# Fitting a minibinder to the helical face of a DinB protein

The surface we are covering is a mostly helical patch on a DinB superfamily protein from Imperialibacter, formed where the two ends of its chain lie side by side. One stretch is rich in alanine, with acidic residues nearby. The other mixes leucines with charged and polar side chains. An 85-residue minibinder lays its second and third helices across both.

Here is the target: MTIVDDIEEAIAAGYASFASISDNEWNQKPTAKKWSKKEILGHLIDSAQNNLRRFIVSQHEPDNKIIYHQDEWVLHQNYQSADINELQQLWLLINKQLVRTVRNIPASALKNTCNTGKEAVELHSLEFLIEDYHAHMLHHLKQITARH

And here is the starting design: GEAEVERAYASAKASGLATPEELFIPALLIRALRKQREAKEEREREGRGGMTEADRRADRRSRALIDFGEQQLENIQEAIRRRAQ

Predicted complex (target, then binder):
């Protein structure tokens, strides 16, 4: 099973798991400084958006610096006030687009690198970044569906 | 294991208390566990000494999905117990 099929499975599993989470649980902030489950879902949307850019751009312009500051993104998106049904749909659809993009990456481009370093240069191959995307998504899906 | 998850899926389905979304996750977990077992059996039949880097990456992805699926199965079983009260 290829990495893209594994990502697709994780998307389906995550989306199915959202149905059991109440509106109150989505909105609950553990502390004022910690993200709610809704904000974590928002962070996954931001991750999809920024990694989609890395996966596209690095095929033709390798080593471009493509970074984001996750706390600032969540802050300025104001996910806490958003409609949770809209966020779930956006997360699903942006990931479907990401899967289409990754599935179409020619094997010869998987070794192209992207600079993800916020300060010093950090070059990572597309292959590595796609693997990391899968792991990062499941990590946060567990966080969203954890019982309190 | 695999057999335990299959029994949990059958029980949850027979109860009539699990949603289609909830039932999807144990089915996915069964598939993931089967794939992990089959991959191990194939390496043993081929007589390879250890895992390649590709084997290790696939194994890490499989373990991550299994871990997530097991958490969801626990959540579903608890929800069913509450609904049966």
């Amino acid at each position: 099973m290829t990495i893209v099929d594994d990502i697709e499975e994780a998307i389906a599993a995550g989306y199915a798991s959202f149905a059991s989470i109440s509106d109150n649980e989505w909105n609950q902030k553990p502390t004022a400084k910690k993200w709610s489950k809704k904000e974590i879902l928002g962070h996954l949307i931001d991750s999809a958006q920024n990694n989609l850019r890395r996966f596209i751009v690095s095929q033709h312009e390798p080593d471009n610096k493509i970074i984001y500051h996750q706390d600032e993104w969540v802050l300025h998106q104001n996910y806490q006030s958003a409609d949770i049904n809209e966020l779930q749909q956006l997360w699903l659809l942006i990931n479907k687009q990401l899967v289409r993009t990754v599935r179409n990456i020619p094997a010869s481009a998987l070794k192209n690198t992207c600079n993800t370093g916020k300060e010093a240069v950090e070059l990572h191959s597309l292959e590595f970044l796609i693997e990391d995307y899968h792991a990062h998504m499941l990590h946060h899906l567990k966080q969203i569906t954890a019982r309190h | 294991g695999e057999a335990e998850v299959e029994r949990a899926y059958a029980s949850a389905k027979a109860s009539g208390l699990a949603t289609p979304e909830e039932l999807f996750i144990p089915a996915l977990l069964i598939r993931a566990l089967r794939k992990q077992r089959e991959a191990k059996e194939e390496r043993e039949r081929e007589g390879r000494g250890g895992m390649t880097e590709a084997d290790r990456r696939a194994d890490r992805r499989s373990r991550a999905l299994i871990d997530f699926g097991e958490q969801q199965l626990e959540n579903i079983q608890e929800a069913i117990r509450r609904r049966a009260q």

Every structure and outcome here comes from a prediction model, with nothing measured at the bench. In each round, a script edits the best design so far, and we compare the variant with that design. Edited positions always belong to the binder.

## 1. R61→K and E78→D

We begin with R61→K and E78→D, and the variant ranks far worse. In the starting design, the binder's R61 forms salt bridges with the target's D6 and E131 and lies against its I3 and H134. The binder's E78 has no lasting contact. After the edits, the model cannot place the binder reliably. Lysine keeps the charge but lacks arginine's broad guanidinium group, which may be needed to span both acids, though we cannot separate the two edits.

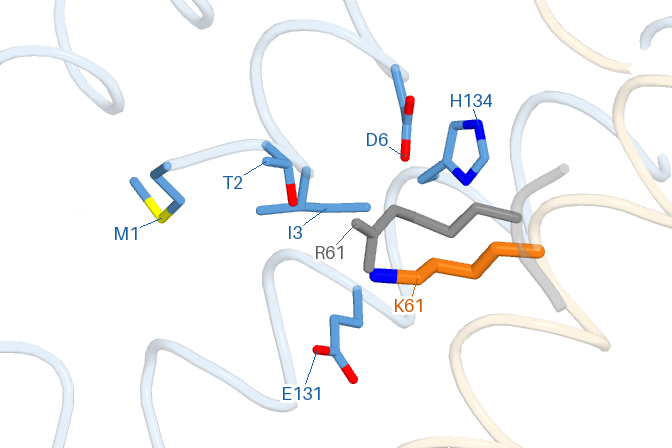
R61→K near the target's D6, E131 and H134, with the old side chain in gray, the new one in orange and target residues in blue. Each close-up shows one of several predicted models, with close polar atoms joined by dashes; the text follows the consensus of the predictions, so the two can differ.

## 2. N75→Q and A79→R

With N75→Q and A79→R, the design is more likely to bind, by the model. Like the asparagine before it, Q75 hydrogen bonds to the backbone of the target's T145 and rests against its R147. R79 just grazes the target's S20, where alanine had no regular partner. Glutamine's extra methylene might make the same bond easier to reach, but either edit could be responsible. We carry both forward.

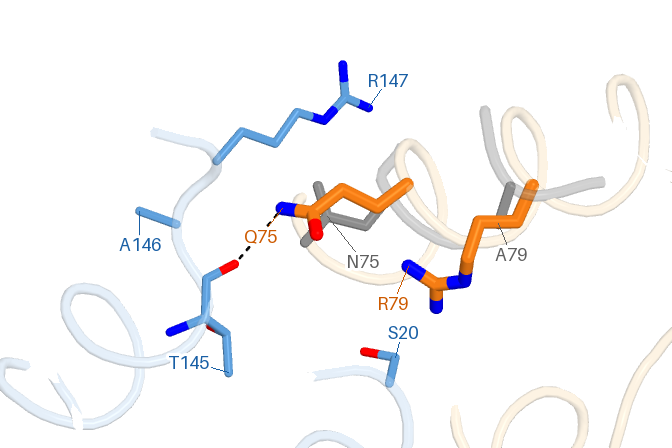
N75→Q and A79→R with the target's S20, T145, A146 and R147.

## 3. Q72→L and Q75→N

Next come Q72→L and Q75→N, which together leave the ranking about level. Leucine still sits against the target's S17 and T145, but it cannot make glutamine's hydrogen bond to T145. N75 keeps the contacts of Q75. Elsewhere, the binder's Q71 picks up a bond to the target's K142 backbone, while I25 and R79 settle against the target's A13 and S20. Gains and losses may cancel, and we keep neither edit.

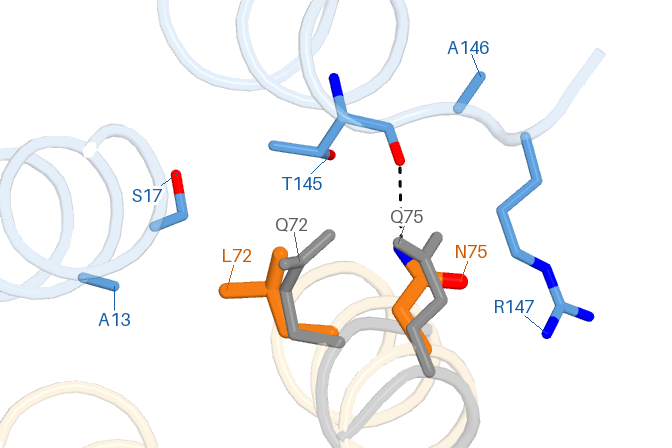
Q72→L and Q75→N with the target's S17, T145 and R147.

## 4. A64→S and Q75→N

The calculation disfavors A64→S combined with Q75→N. Alanine only brushes the target's L138, and serine brushes its K142 as well. N75 retains the backbone bond to the target's T145, and the binder's R79 gains a hydrogen bond to the target's S20. These contacts do not explain the decline. A hydroxyl beside leucine could be a poor match, or the shorter amide could be the cost.

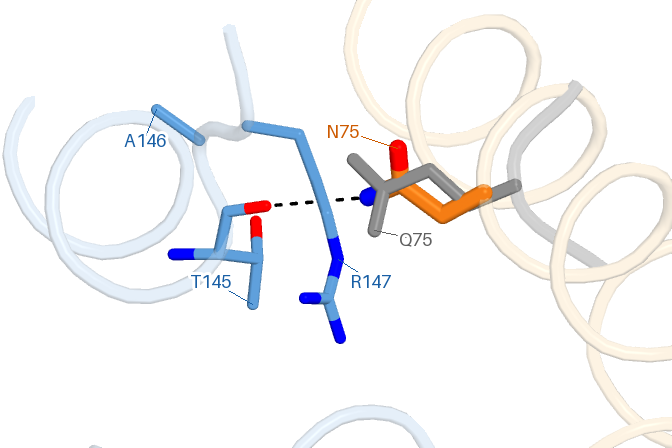
Q75→N beside the target's T145, A146 and R147.

## 5. R61→K and R79→F

Pairing R61→K with R79→F has a strongly negative predicted effect. Beforehand, R61 bridges the target's D6 and E131 and also hydrogen bonds to its T2, while R79 hardly reaches the target's S20. Afterward, there is no dependable binding mode to inspect. Lysine at 61 has now accompanied this result with different partner edits, suggesting that positive charge alone is not enough there.

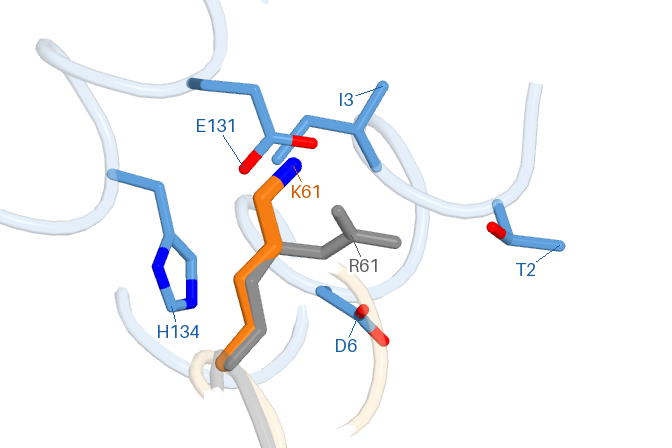
R61→K, laid onto the earlier design's pose, with the target's T2, I3, D6, E131 and H134.

## 6. E21→L and E78→G

The variant carrying E21→L and E78→G underperforms in silico. Position 21 trades contact with the target's A19 for contact with its A16. In the best design so far, E78 forms a salt bridge with the target's R147, and glycine gives that up. Glycine also tends to loosen a helix. Either effect could contribute, although the leucine is not tested separately.

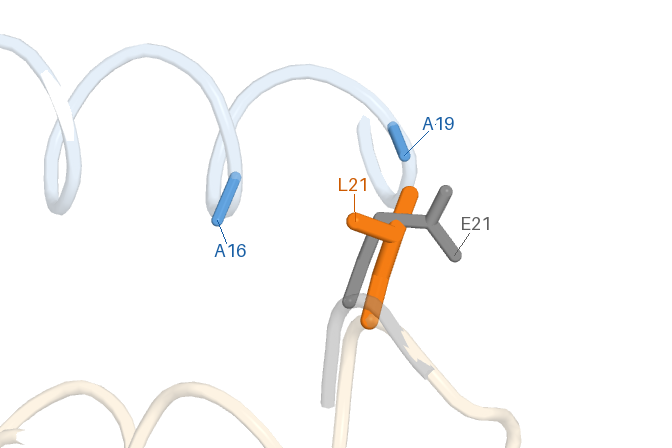
E21→L next to the target's A16 and A19.

## 7. Q75→N

Now Q75→N comes alone, and it ranks worse. Asparagine keeps the bond to the target's T145 backbone and even adds one to its R147. Contacts also appear from the binder's I25, L65 and R79 to the target's A13, L138 and S20, so added contacts need not mean a better prediction. Perhaps glutamine fits with less strain, or helps because it suits a helix better.

This isolates a benefit of Q75 that probably contributes in round 2. Its loss could account for round 4, and L72 may be offsetting that loss in round 3.

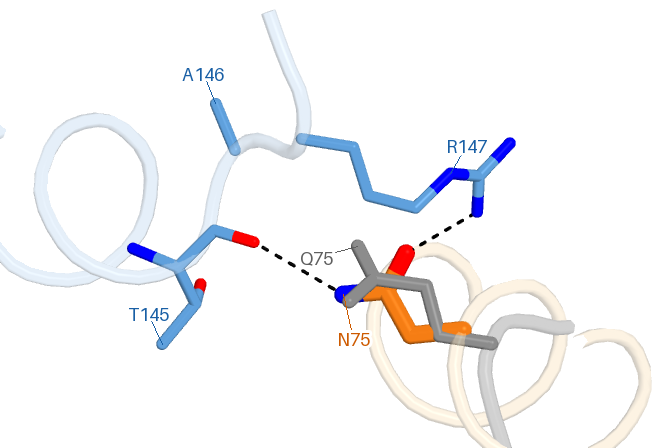
Q75→N with the target's T145, A146 and R147.

## 8. F24→R and Q71→M

F24→R with Q71→M is neither favored nor disfavored by the calculation. Phenylalanine covers the target's A12 and A16, whereas arginine reaches only A16. Methionine replaces glutamine's hydrogen bond to the target's T145 with packing against T145 and K142. Meanwhile, the binder's L28 meets the target's A12 and I25 meets its A13, so neighbors may be making up for the missing ring. Neither edit is retained.

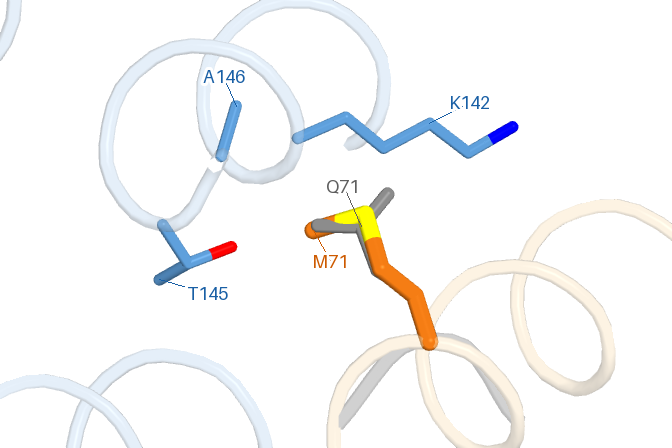
Q71→M alongside the target's K142, T145 and A146.

## 9. D67→S

For D67→S, the predicted effect is essentially neutral. Aspartate only skims the target's K142 in the best design so far, and serine makes a hydrogen bond to it. A negative charge therefore seems dispensable here, perhaps because a flexible lysine can pair with water about as readily as with the binder. D67 stays.

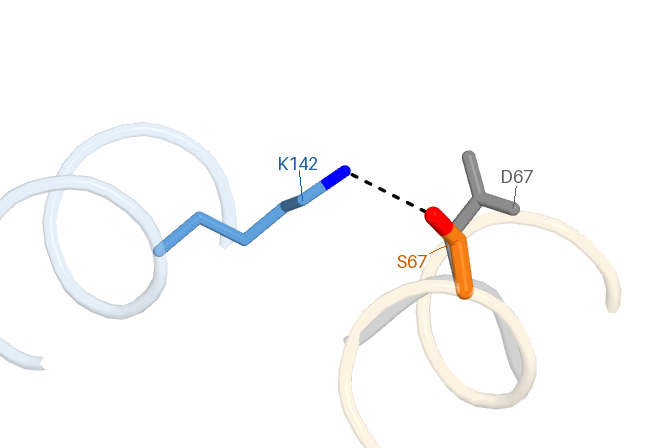
D67→S facing the target's K142.

## 10. E21→H and R61→A

After E21→H and R61→A, the design is far less likely to bind, by the model. E21 had been resting on the target's A19. Alanine at 61 has neither the charge to pair with the target's D6 and E131 nor the length to lie along its I3 and H134, and the model finds no convincing placement. R61 is never edited alone, but its loss is the common thread with rounds 1 and 5.

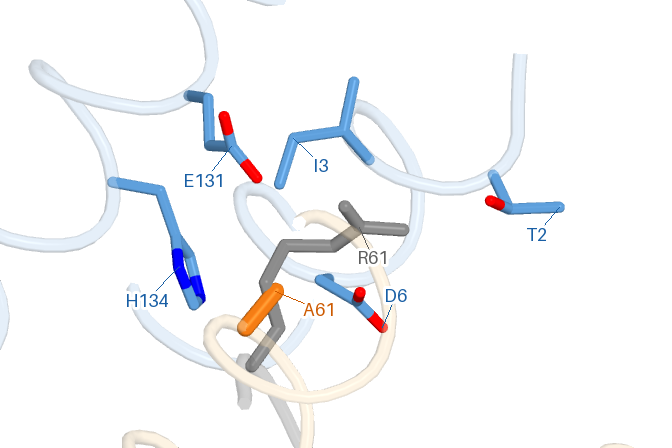
R61→A among the target's T2, I3, D6, E131 and H134.

## 11. F24→L and Q75→N

F24→L together with Q75→N ranks worse. Leucine holds on to the target's A16 but leaves its A12, which the binder's L28 takes up, while I25 gains contact with the target's A13 and A16. N75 bonds to the target's T145 backbone and R147, as in round 7. Since Q75→N is disfavored by itself, we cannot assign any cost to the leucine.

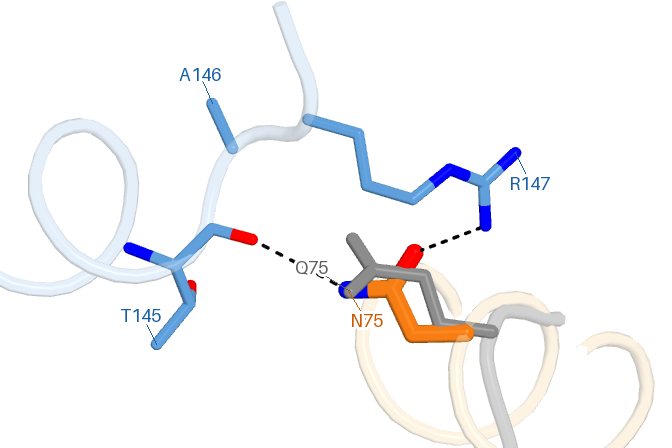
Q75→N near the target's T145, A146 and R147.

## 12. I76→A

The single edit I76→A underperforms in silico by a wide margin. Neither side chain makes sustained contact with the target, so the interface contacts offer no explanation. One possibility is that isoleucine's hydrophobic bulk braces the binder's own fold, holding the third helix where nearby Q72 and Q75 can reach their partners.

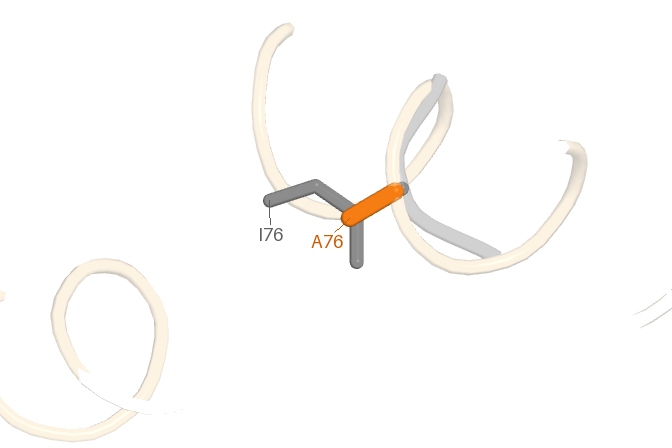
I76→A, with no target residue close enough to be drawn.

## 13. P26→I

The calculation favors P26→I. Neither residue has a lasting contact with the target, but the surroundings shift. The binder's I25 now lies against the target's A16 and S17, and its R31 forms a salt bridge with the target's E9. The binder's F68 and Q72 lose touch with the target's G14 and S17, respectively.

Proline lacks the backbone NH used in helical hydrogen bonding, so replacing it may let the second helix sit more regularly on the target. This variant becomes the best design so far.

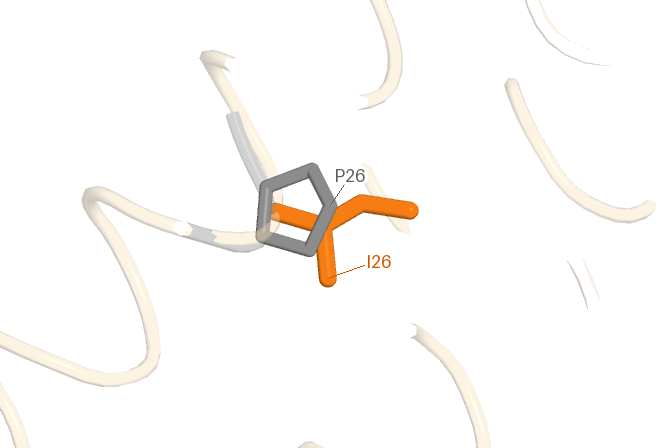
P26→I, with no target residue near enough to show.

## 14. R82→Q

With R82→Q, the ranking hardly moves. Neither arginine nor glutamine engages the target consistently from this spot near the end of the third helix. The positive charge appears to matter little, and the edit is not adopted.

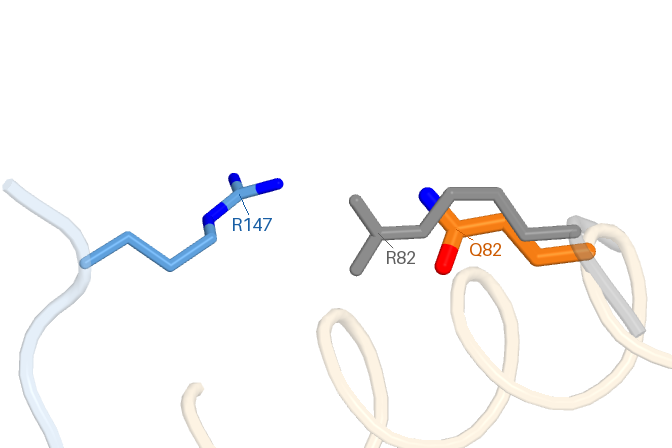
R82→Q and the target's R147.

## 15. R82→E

Reversing that charge with R82→E leaves the design about as likely to bind, by the model. Glutamate could in principle pair with the target's R147, but no stable contact forms. Positive, neutral and negative side chains all fare alike, as we would expect for a position outside the interface. We keep R82.

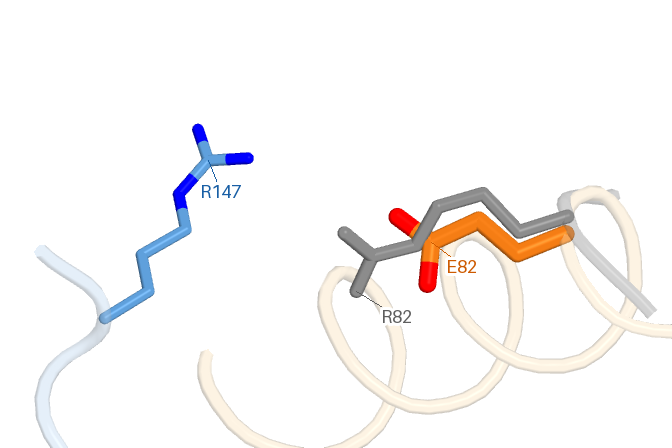
R82→E shown with the target's R147.

## 16. F68→V

The predicted effect of F68→V is sharply negative. The phenylalanine ring nestles among the target's A13, L138, L141, K142 and T145, tying together both helical stretches of the site. With valine, the model no longer settles on a trustworthy complex. Valine is hydrophobic too, but it is probably too short to fill this space, and its branching is less comfortable in a helix.

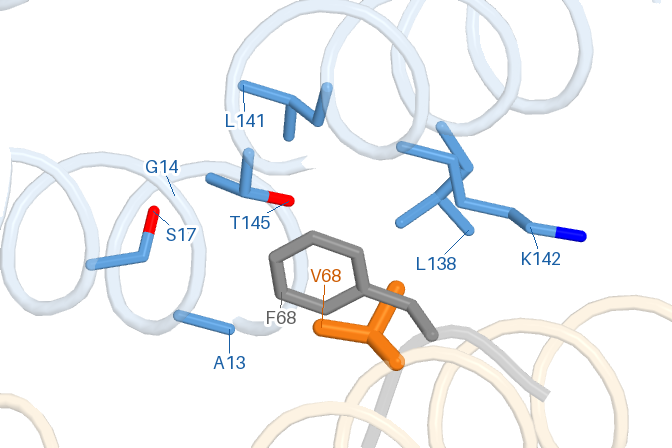
F68→V, laid onto the earlier design's pose, with the target's A13, L138, L141, K142 and T145.

## 17. L65→M

L65→M performs about the same in silico. Both side chains rest on the target's L138, although the binder's F68 loses contact with the target's T145 in the variant. Either of these similarly sized hydrophobic residues seems able to do the job, and L65 remains.

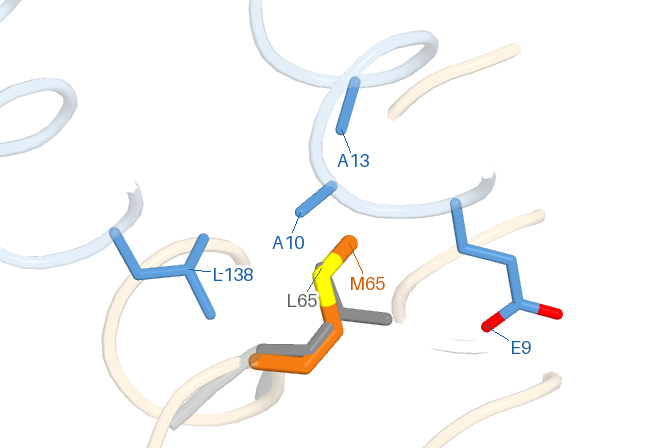
L65→M among the target's E9, A10, A13 and L138.

## What this target wants from a binder

The best design overall comes from round 13 and carries P26→I, N75→Q and A79→R. It ranks far better than the start, and the model is confident in its interface.

Here is its sequence: GEAEVERAYASAKASGLATPEELFIIALLIRALRKQREAKEEREREGRGGMTEADRRADRRSRALIDFGEQQLEQIQERIRRRAQ

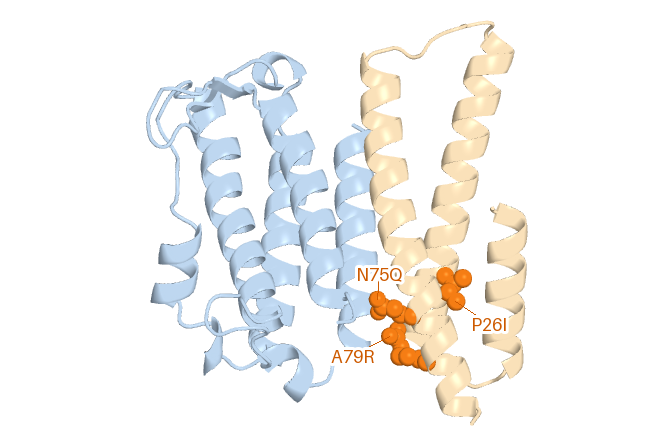
The final complex, with the target in pale blue, the binder in pale orange and side chains that differ from the start as orange spheres.

The predictions favor a large aromatic side chain at binder position 68, filling the space by the target's A13, L138 and L141, with leucine or methionine beside it at 65. They also appear to favor arginine at 61, between the target's D6 and E131, though that evidence comes from paired edits. The binder's R57 meets the target's E127 and E131, and its R31 and K35 meet the target's E9, but these positions go untested.

At the target's T145 and R147, the calculation prefers glutamine to asparagine at binder position 75. The binder's Q71 and Q72 also bond to T145, yet each gives way to a hydrophobic residue in a paired edit without net cost. Along the target's alanine-rich helix, the binder's E21, F24, I25 and L28 supply the packing, and isoleucine at 26 is favored over proline. Position 67 accepts serine, and 82 seems indifferent to charge.

The predictions argue against shrinking F68, replacing R61 or shortening Q75, and more tentatively against glycine at 78. They also favor keeping the bulk of I76, which matters to the computed outcome without steadily touching the target.